The target was a DUF5615 domain-containing protein from the DPANN group.

Target sequence: MSPSEFLLDENIPKSVKQFIESAGFKVKYMPKGVMNSKAASLARETASVFVSRDSDFLNTSRFPPKQFSGMIIFAIHPPKPEKLVRTLSLFLSEVNEFEGRLFVIGEEGFEIIEG

Starting minibinder sequence: MTYKEVKDVAPFLGKKGEERLELFYYFVTLFEKYYKNYKDKDDEDAKFNKILFFEFLLNKIKKEFTKHYGFNKKEIAEVLKAFLKLVEIIIKRN

All structures and binding outcomes described here were computed rather than measured.

The first mutant of the binder was F56V+K63F. Both positions lay on helix 4, where F56 rested against target F19, A23, L92 and S93, and K63 formed a salt bridge with target E94. Predicted binding was greatly reduced, and the starting design was kept. No reliable binding pose emerged. Valine was probably too small to cover this largely hydrophobic patch, although the removal of the salt bridge could not be judged separately.

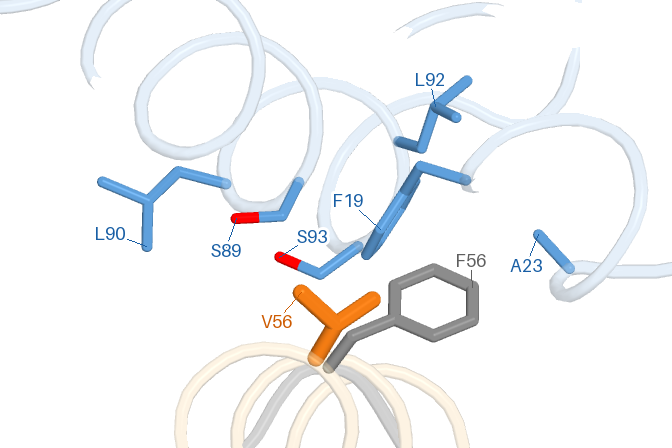
F56V overlaid on the earlier pose, with the old side chain in gray, the new one in orange, and target F19, A23, S89, L90, L92 and S93 in blue. Here and below, any dashes link polar atoms that lie close in one sampled model; the text counts only contacts that most of the models share.

F48Y+K63N replaced the same lysine together with a helix 4 phenylalanine that lay against target E82. Predicted affinity rose sharply, making this the best design so far. Y48 kept the contact with E82, while N63 traded the salt bridge for a hydrogen bond to the backbone of target S93. Either that bond or a more polar ring beside the glutamate could have accounted for the gain.

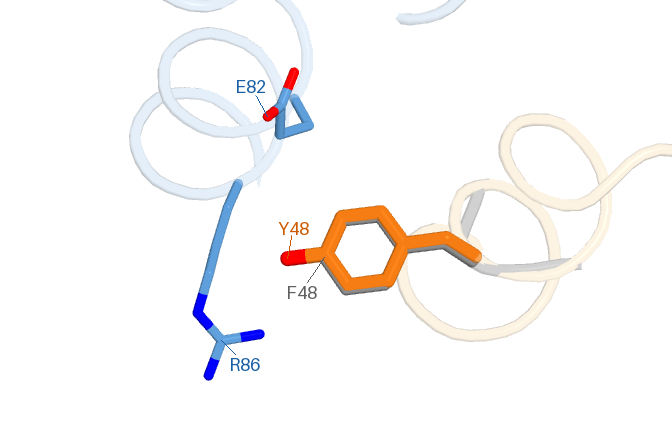
F48Y beside target E82 and R86.

On this new background, L52Q altered a helix 4 leucine that contacted target V85 and R86. The mutant was inferior by the score. Q52 reached the same residues, and binder Y48 gained a hydrogen bond to the backbone of target E82, but a polar amide probably matched the valine and the aliphatic part of the arginine less well.

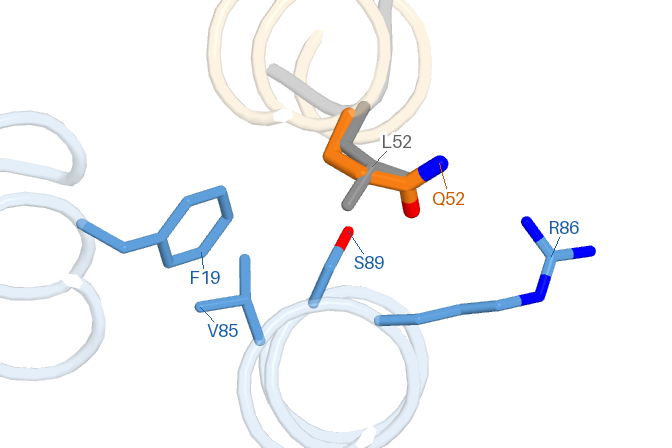
L52Q with target F19, V85, R86 and S89.

L30R+F56D placed charges at two hydrophobic positions: L30 on helix 3 touched target A23, and F56 covered target F19, A23, S89, L92 and S93. The pair was predicted to be very harmful, and the binder could not be placed with confidence. Burying a carboxylate in the patch would be costly, though the arginine may also have contributed.

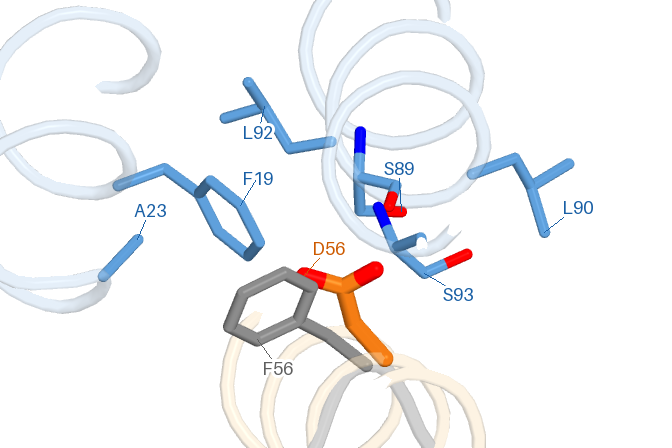
F56D overlaid on the earlier pose, with target F19, A23, S89, L90, L92 and S93.

Y48E+K60L changed the tyrosine beside target E82 and a helix 4 lysine that lay against target S93 and hydrogen-bonded to N96 and the backbone of L92 and V95. Predicted affinity fell. E48 only grazed target E82 and R86, and L60 kept the S93 contact without any hydrogen bonds. Repulsion between the glutamates and loss of the lysine's bonds were both plausible causes.

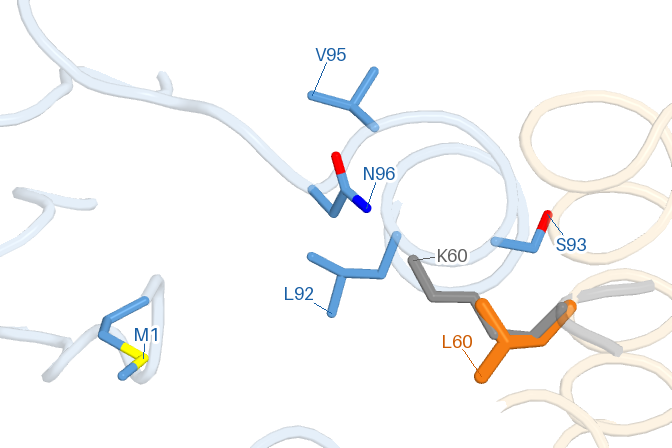
K60L with target M1, L92, S93, V95 and N96.

In F27Y+F53W, the first phenylalanine, on helix 3, had no consistent target contact, whereas the second, on helix 4, met target F19 and S22. This mutant was expected to be a much weaker binder. W53 retained both partners and added hydrogen bonds to S22, so the contacts did not explain the result. Either larger side chain might have disturbed the binder's own packing.

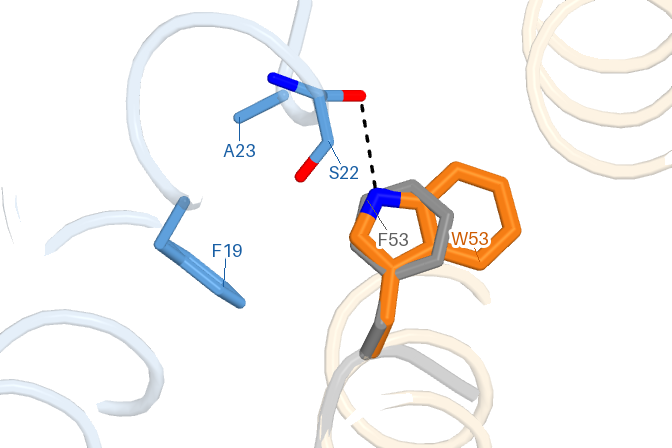
F53W with target F19, S22 and A23.

L30Y+Y48H substituted the residues facing target A23 and E82, respectively. It was far inferior by the score and yielded no dependable model of the complex. Tyrosine may have been too bulky for the space beside A23, but its effect was not separable from that of the histidine.

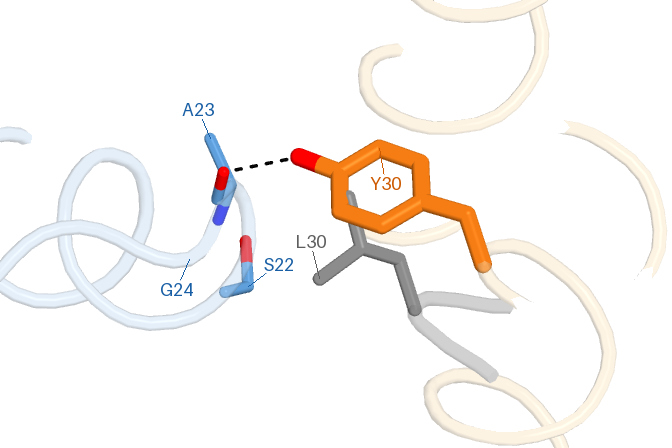
L30Y with target S22, A23 and G24.

Y48W+F56S enlarged the ring next to target E82 and removed the one covering the patch around target F19 and L92. Predicted affinity fell steeply, and the binding pose was uncertain. Like valine and aspartate, serine probably left the patch poorly filled, although a penalty from the tryptophan could not be excluded.

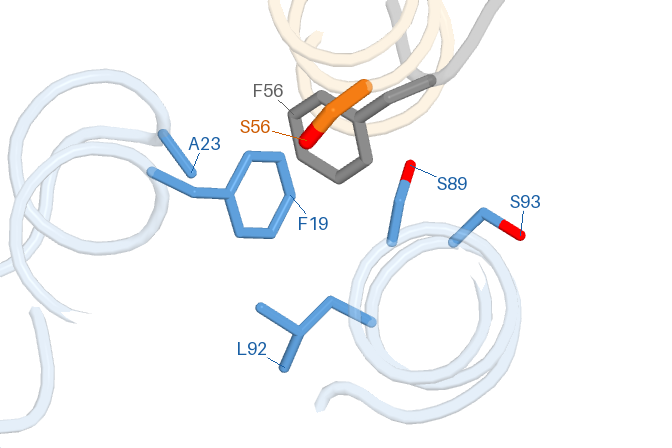
F56S with target F19, A23, S89, L92 and S93.

Both substitutions in L30Q+Y34F fell on helix 3, where L30 contacted target A23 and Y34 contacted target S22. Predicted binding was severely reduced, with no convincing arrangement of the two chains. A polar amide against the alanine methyl group, the missing tyrosine hydroxyl, or both may have loosened this side of the interface.

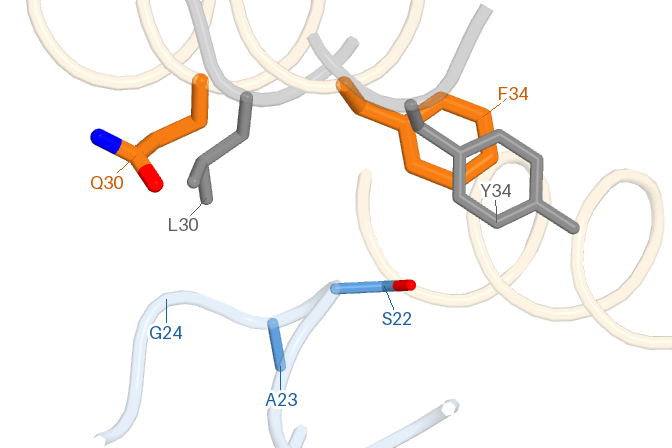
L30Q+Y34F with target S22, A23 and G24.

N63E+E64L replaced two neighbours on helix 4 that hydrogen-bonded to the target, N63 to the backbone of S93 and E64 to N96. The combination was predicted to be harmful. E63 merely brushed target S93, E94 and N96, and L64 scarcely reached N96. The lost bonds were the likely cause, since leucine has no polar side-chain group and a charged glutamate cannot act as a donor as asparagine can.

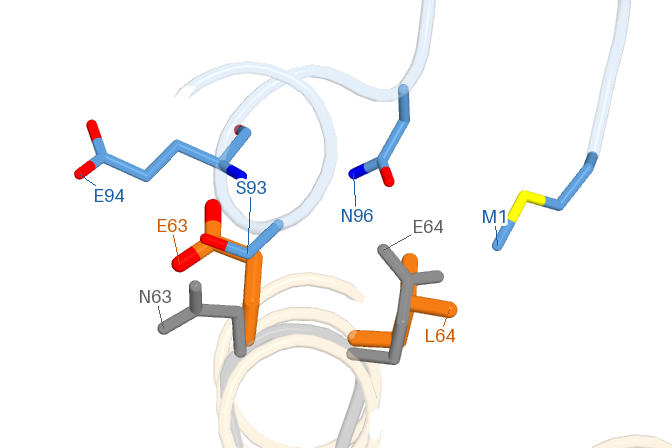
N63E+E64L with target M1, S93, E94 and N96.

Y38L+K67H involved a helix 3 tyrosine in marginal contact with target Q18 and S22, and a helix 4 lysine hydrogen-bonded to the backbone of target E94. A large fall in predicted affinity followed. Neither new residue maintained contact with the target, suggesting that the shorter side chains could not span the gap.

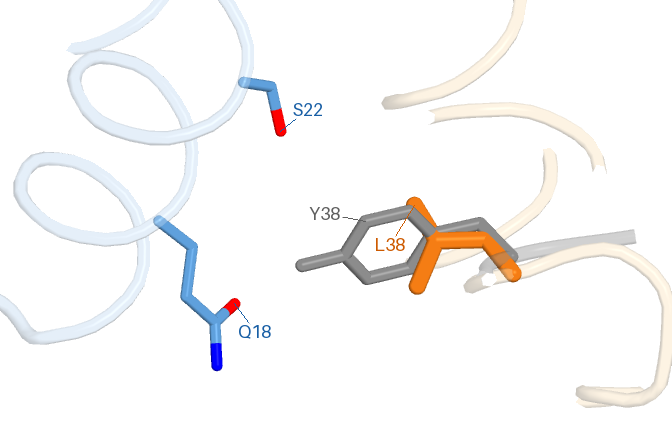
Y38L with target Q18 and S22.

Y34F was then examined alone, removing the hydroxyl from the ring that rested on target S22. Predicted binding was reduced. F34 still met S22, so no lost contact explained this, though tyrosine may better suit a polar neighbour. The milder loss than with L30Q+Y34F implied that L30Q had carried a cost of its own.

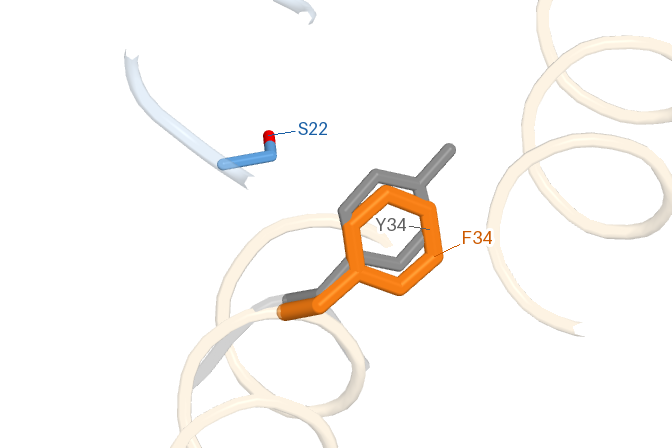
Y34F beside target S22.

Y48R exchanged the ring lying against target E82 for a positively charged side chain. Predicted binding was improved, and the mutant, which retained K63N, became the best design so far. R48 also lay against E82. No salt bridge was modelled, but general attraction between opposite charges was a reasonable explanation, consistent with the loss seen for Y48E+K60L.

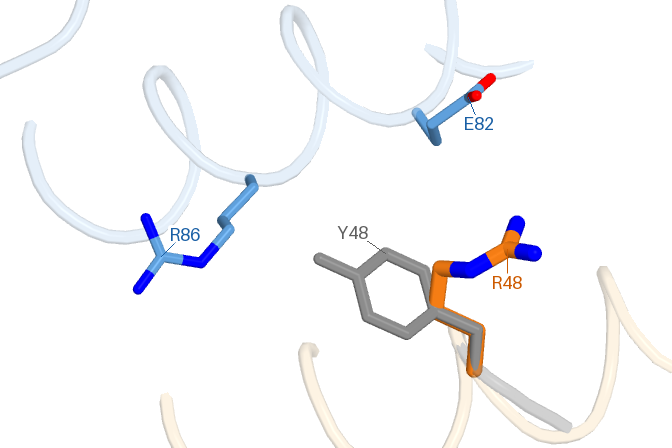
Y48R with target E82 and R86.

N49L changed a helix 4 asparagine that made only glancing contact with target V85. Predicted binding was essentially unchanged, and the substitution was not carried forward. L49 settled against V85, but this added hydrophobic contact was perhaps too peripheral to matter.

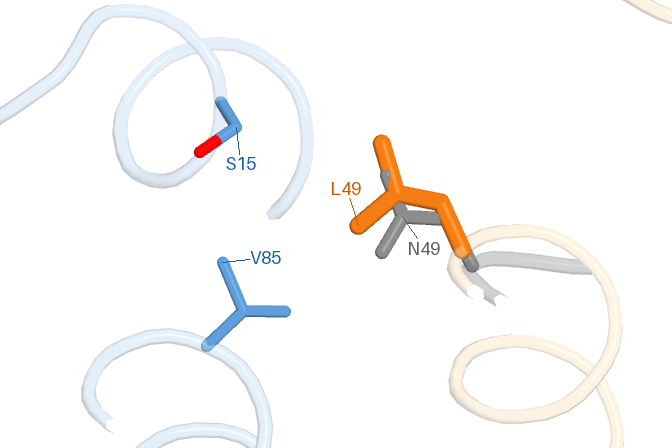
N49L with target S15 and V85.

L52I+H68R altered two helix 4 residues: L52, which in this background contacted target R86, and H68, which lightly touched target N96. The mutant was superior by the score and became the best design so far. I52 engaged both V85 and R86, R68 had no persistent target contact, and binder K60 lost its hydrogen bond to the backbone of target V95. A better fit of the β-branched isoleucine was plausible, but an indirect contribution from R68 remained possible.

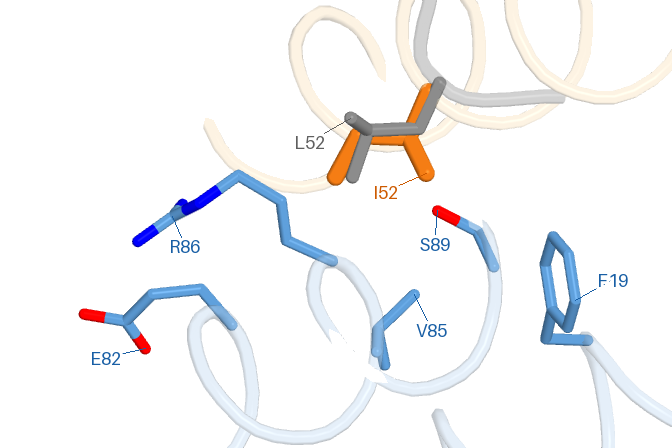
L52I with target F19, E82, V85, R86 and S89.

With both substitutions retained, R48Y returned tyrosine to the position facing target E82. The mutant was expected to be a weaker binder. Y48 preserved the contact, which again suggested that the advantage of arginine lay in its charge.

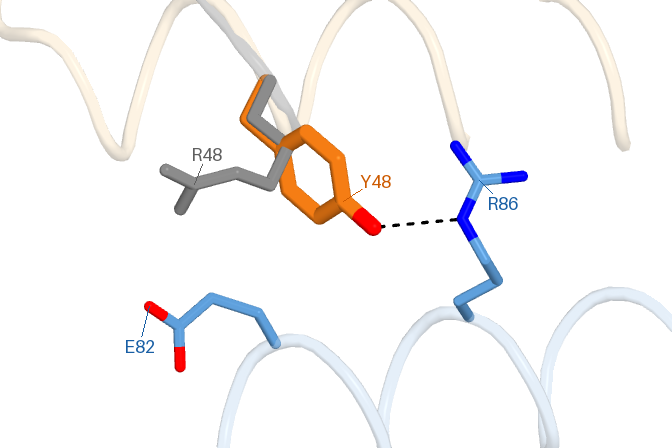
R48Y with target E82 and R86.

Y26K+Y34F replaced two helix 3 tyrosines, one skimming target A23 and G24 and the other resting on target S22. Predicted affinity fell. K26 made no lasting contact with the target, while F34 stayed against S22. Because Y34F alone had been unfavourable earlier, the loss could not be assigned to Y26K.

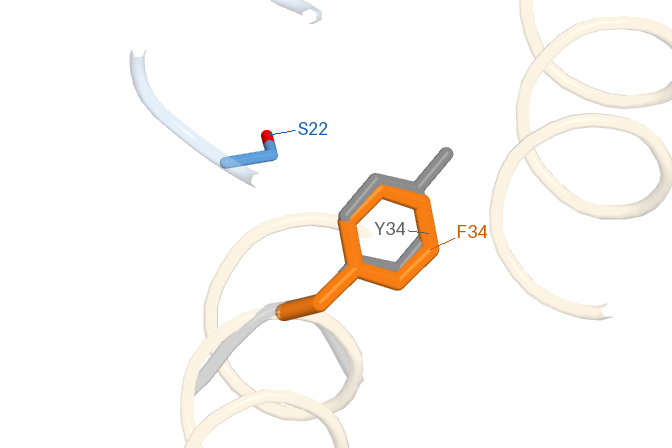
Y34F next to target S22.

N37K+R48Y changed a helix 3 asparagine with no regular target contact, along with the arginine beside target E82. The pair was predicted to be harmless but offered no clear gain and was not adopted. K37 did not engage the target, whereas Y48 touched E82 and hydrogen-bonded to its backbone. That bond, or the positive charge restored by K37, may have offset the loss of arginine.

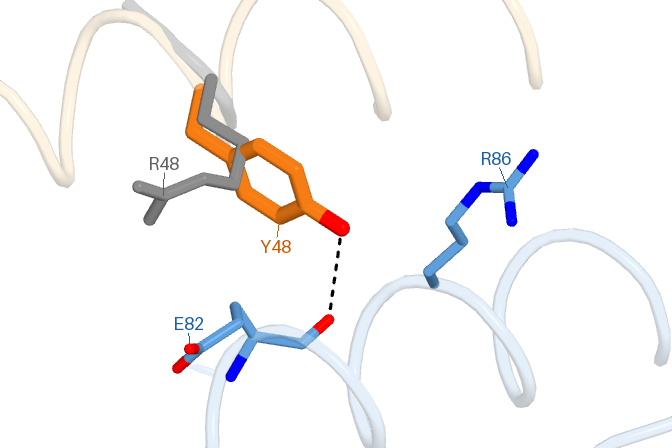
R48Y alongside target E82 and R86.

The best design overall was F48R+L52I+K63N+H68R relative to the start. It was expected to be a much stronger binder than the starting design, and its interface was modelled with confidence.

Its sequence was: MTYKEVKDVAPFLGKKGEERLELFYYFVTLFEKYYKNYKDKDDEDAKRNKIIFFEFLLNKIKNEFTKRYGFNKKEIAEVLKAFLKLVEIIIKRN

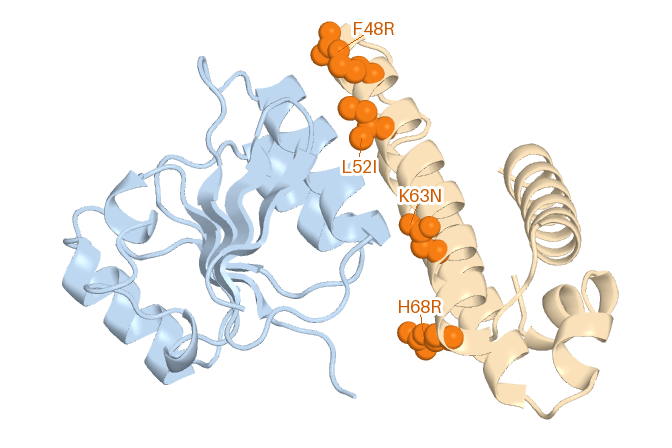
The final complex, with the target in pale blue, the binder in pale orange, and side chains that differ from the start as orange spheres.

Taken together, the predictions favoured a binder with a hydrophobic centre: F56 over target F19, A23, S89, L92 and S93, flanked by F53 against F19 and S22, and L30 against A23. These three positions were only varied alongside others, so their individual requirements remained inferences. Single substitutions gave firmer support to tyrosine over phenylalanine at position 34, facing target S22, to arginine over tyrosine at 48, facing target E82, and to an aliphatic side chain at 52, facing target V85 and R86. Along target residues L92 to N96, the preferred design offered hydrogen bonds from K60, N63, E64 and K67, several of them to the backbone.

The predictions argued against small or charged residues at binder position 56, polar or bulky ones at 30, glutamine at 52 and an acid at 48. Mutants carrying tryptophan at 53, shortening Y38 and K67, or stripping the hydrogen bonds from positions 60, 63 and 64 were also disfavoured. Extra contacts alone did not ensure higher predicted affinity, which appeared to depend more on matching the size, polarity and charge of each side chain to the target surface it faced.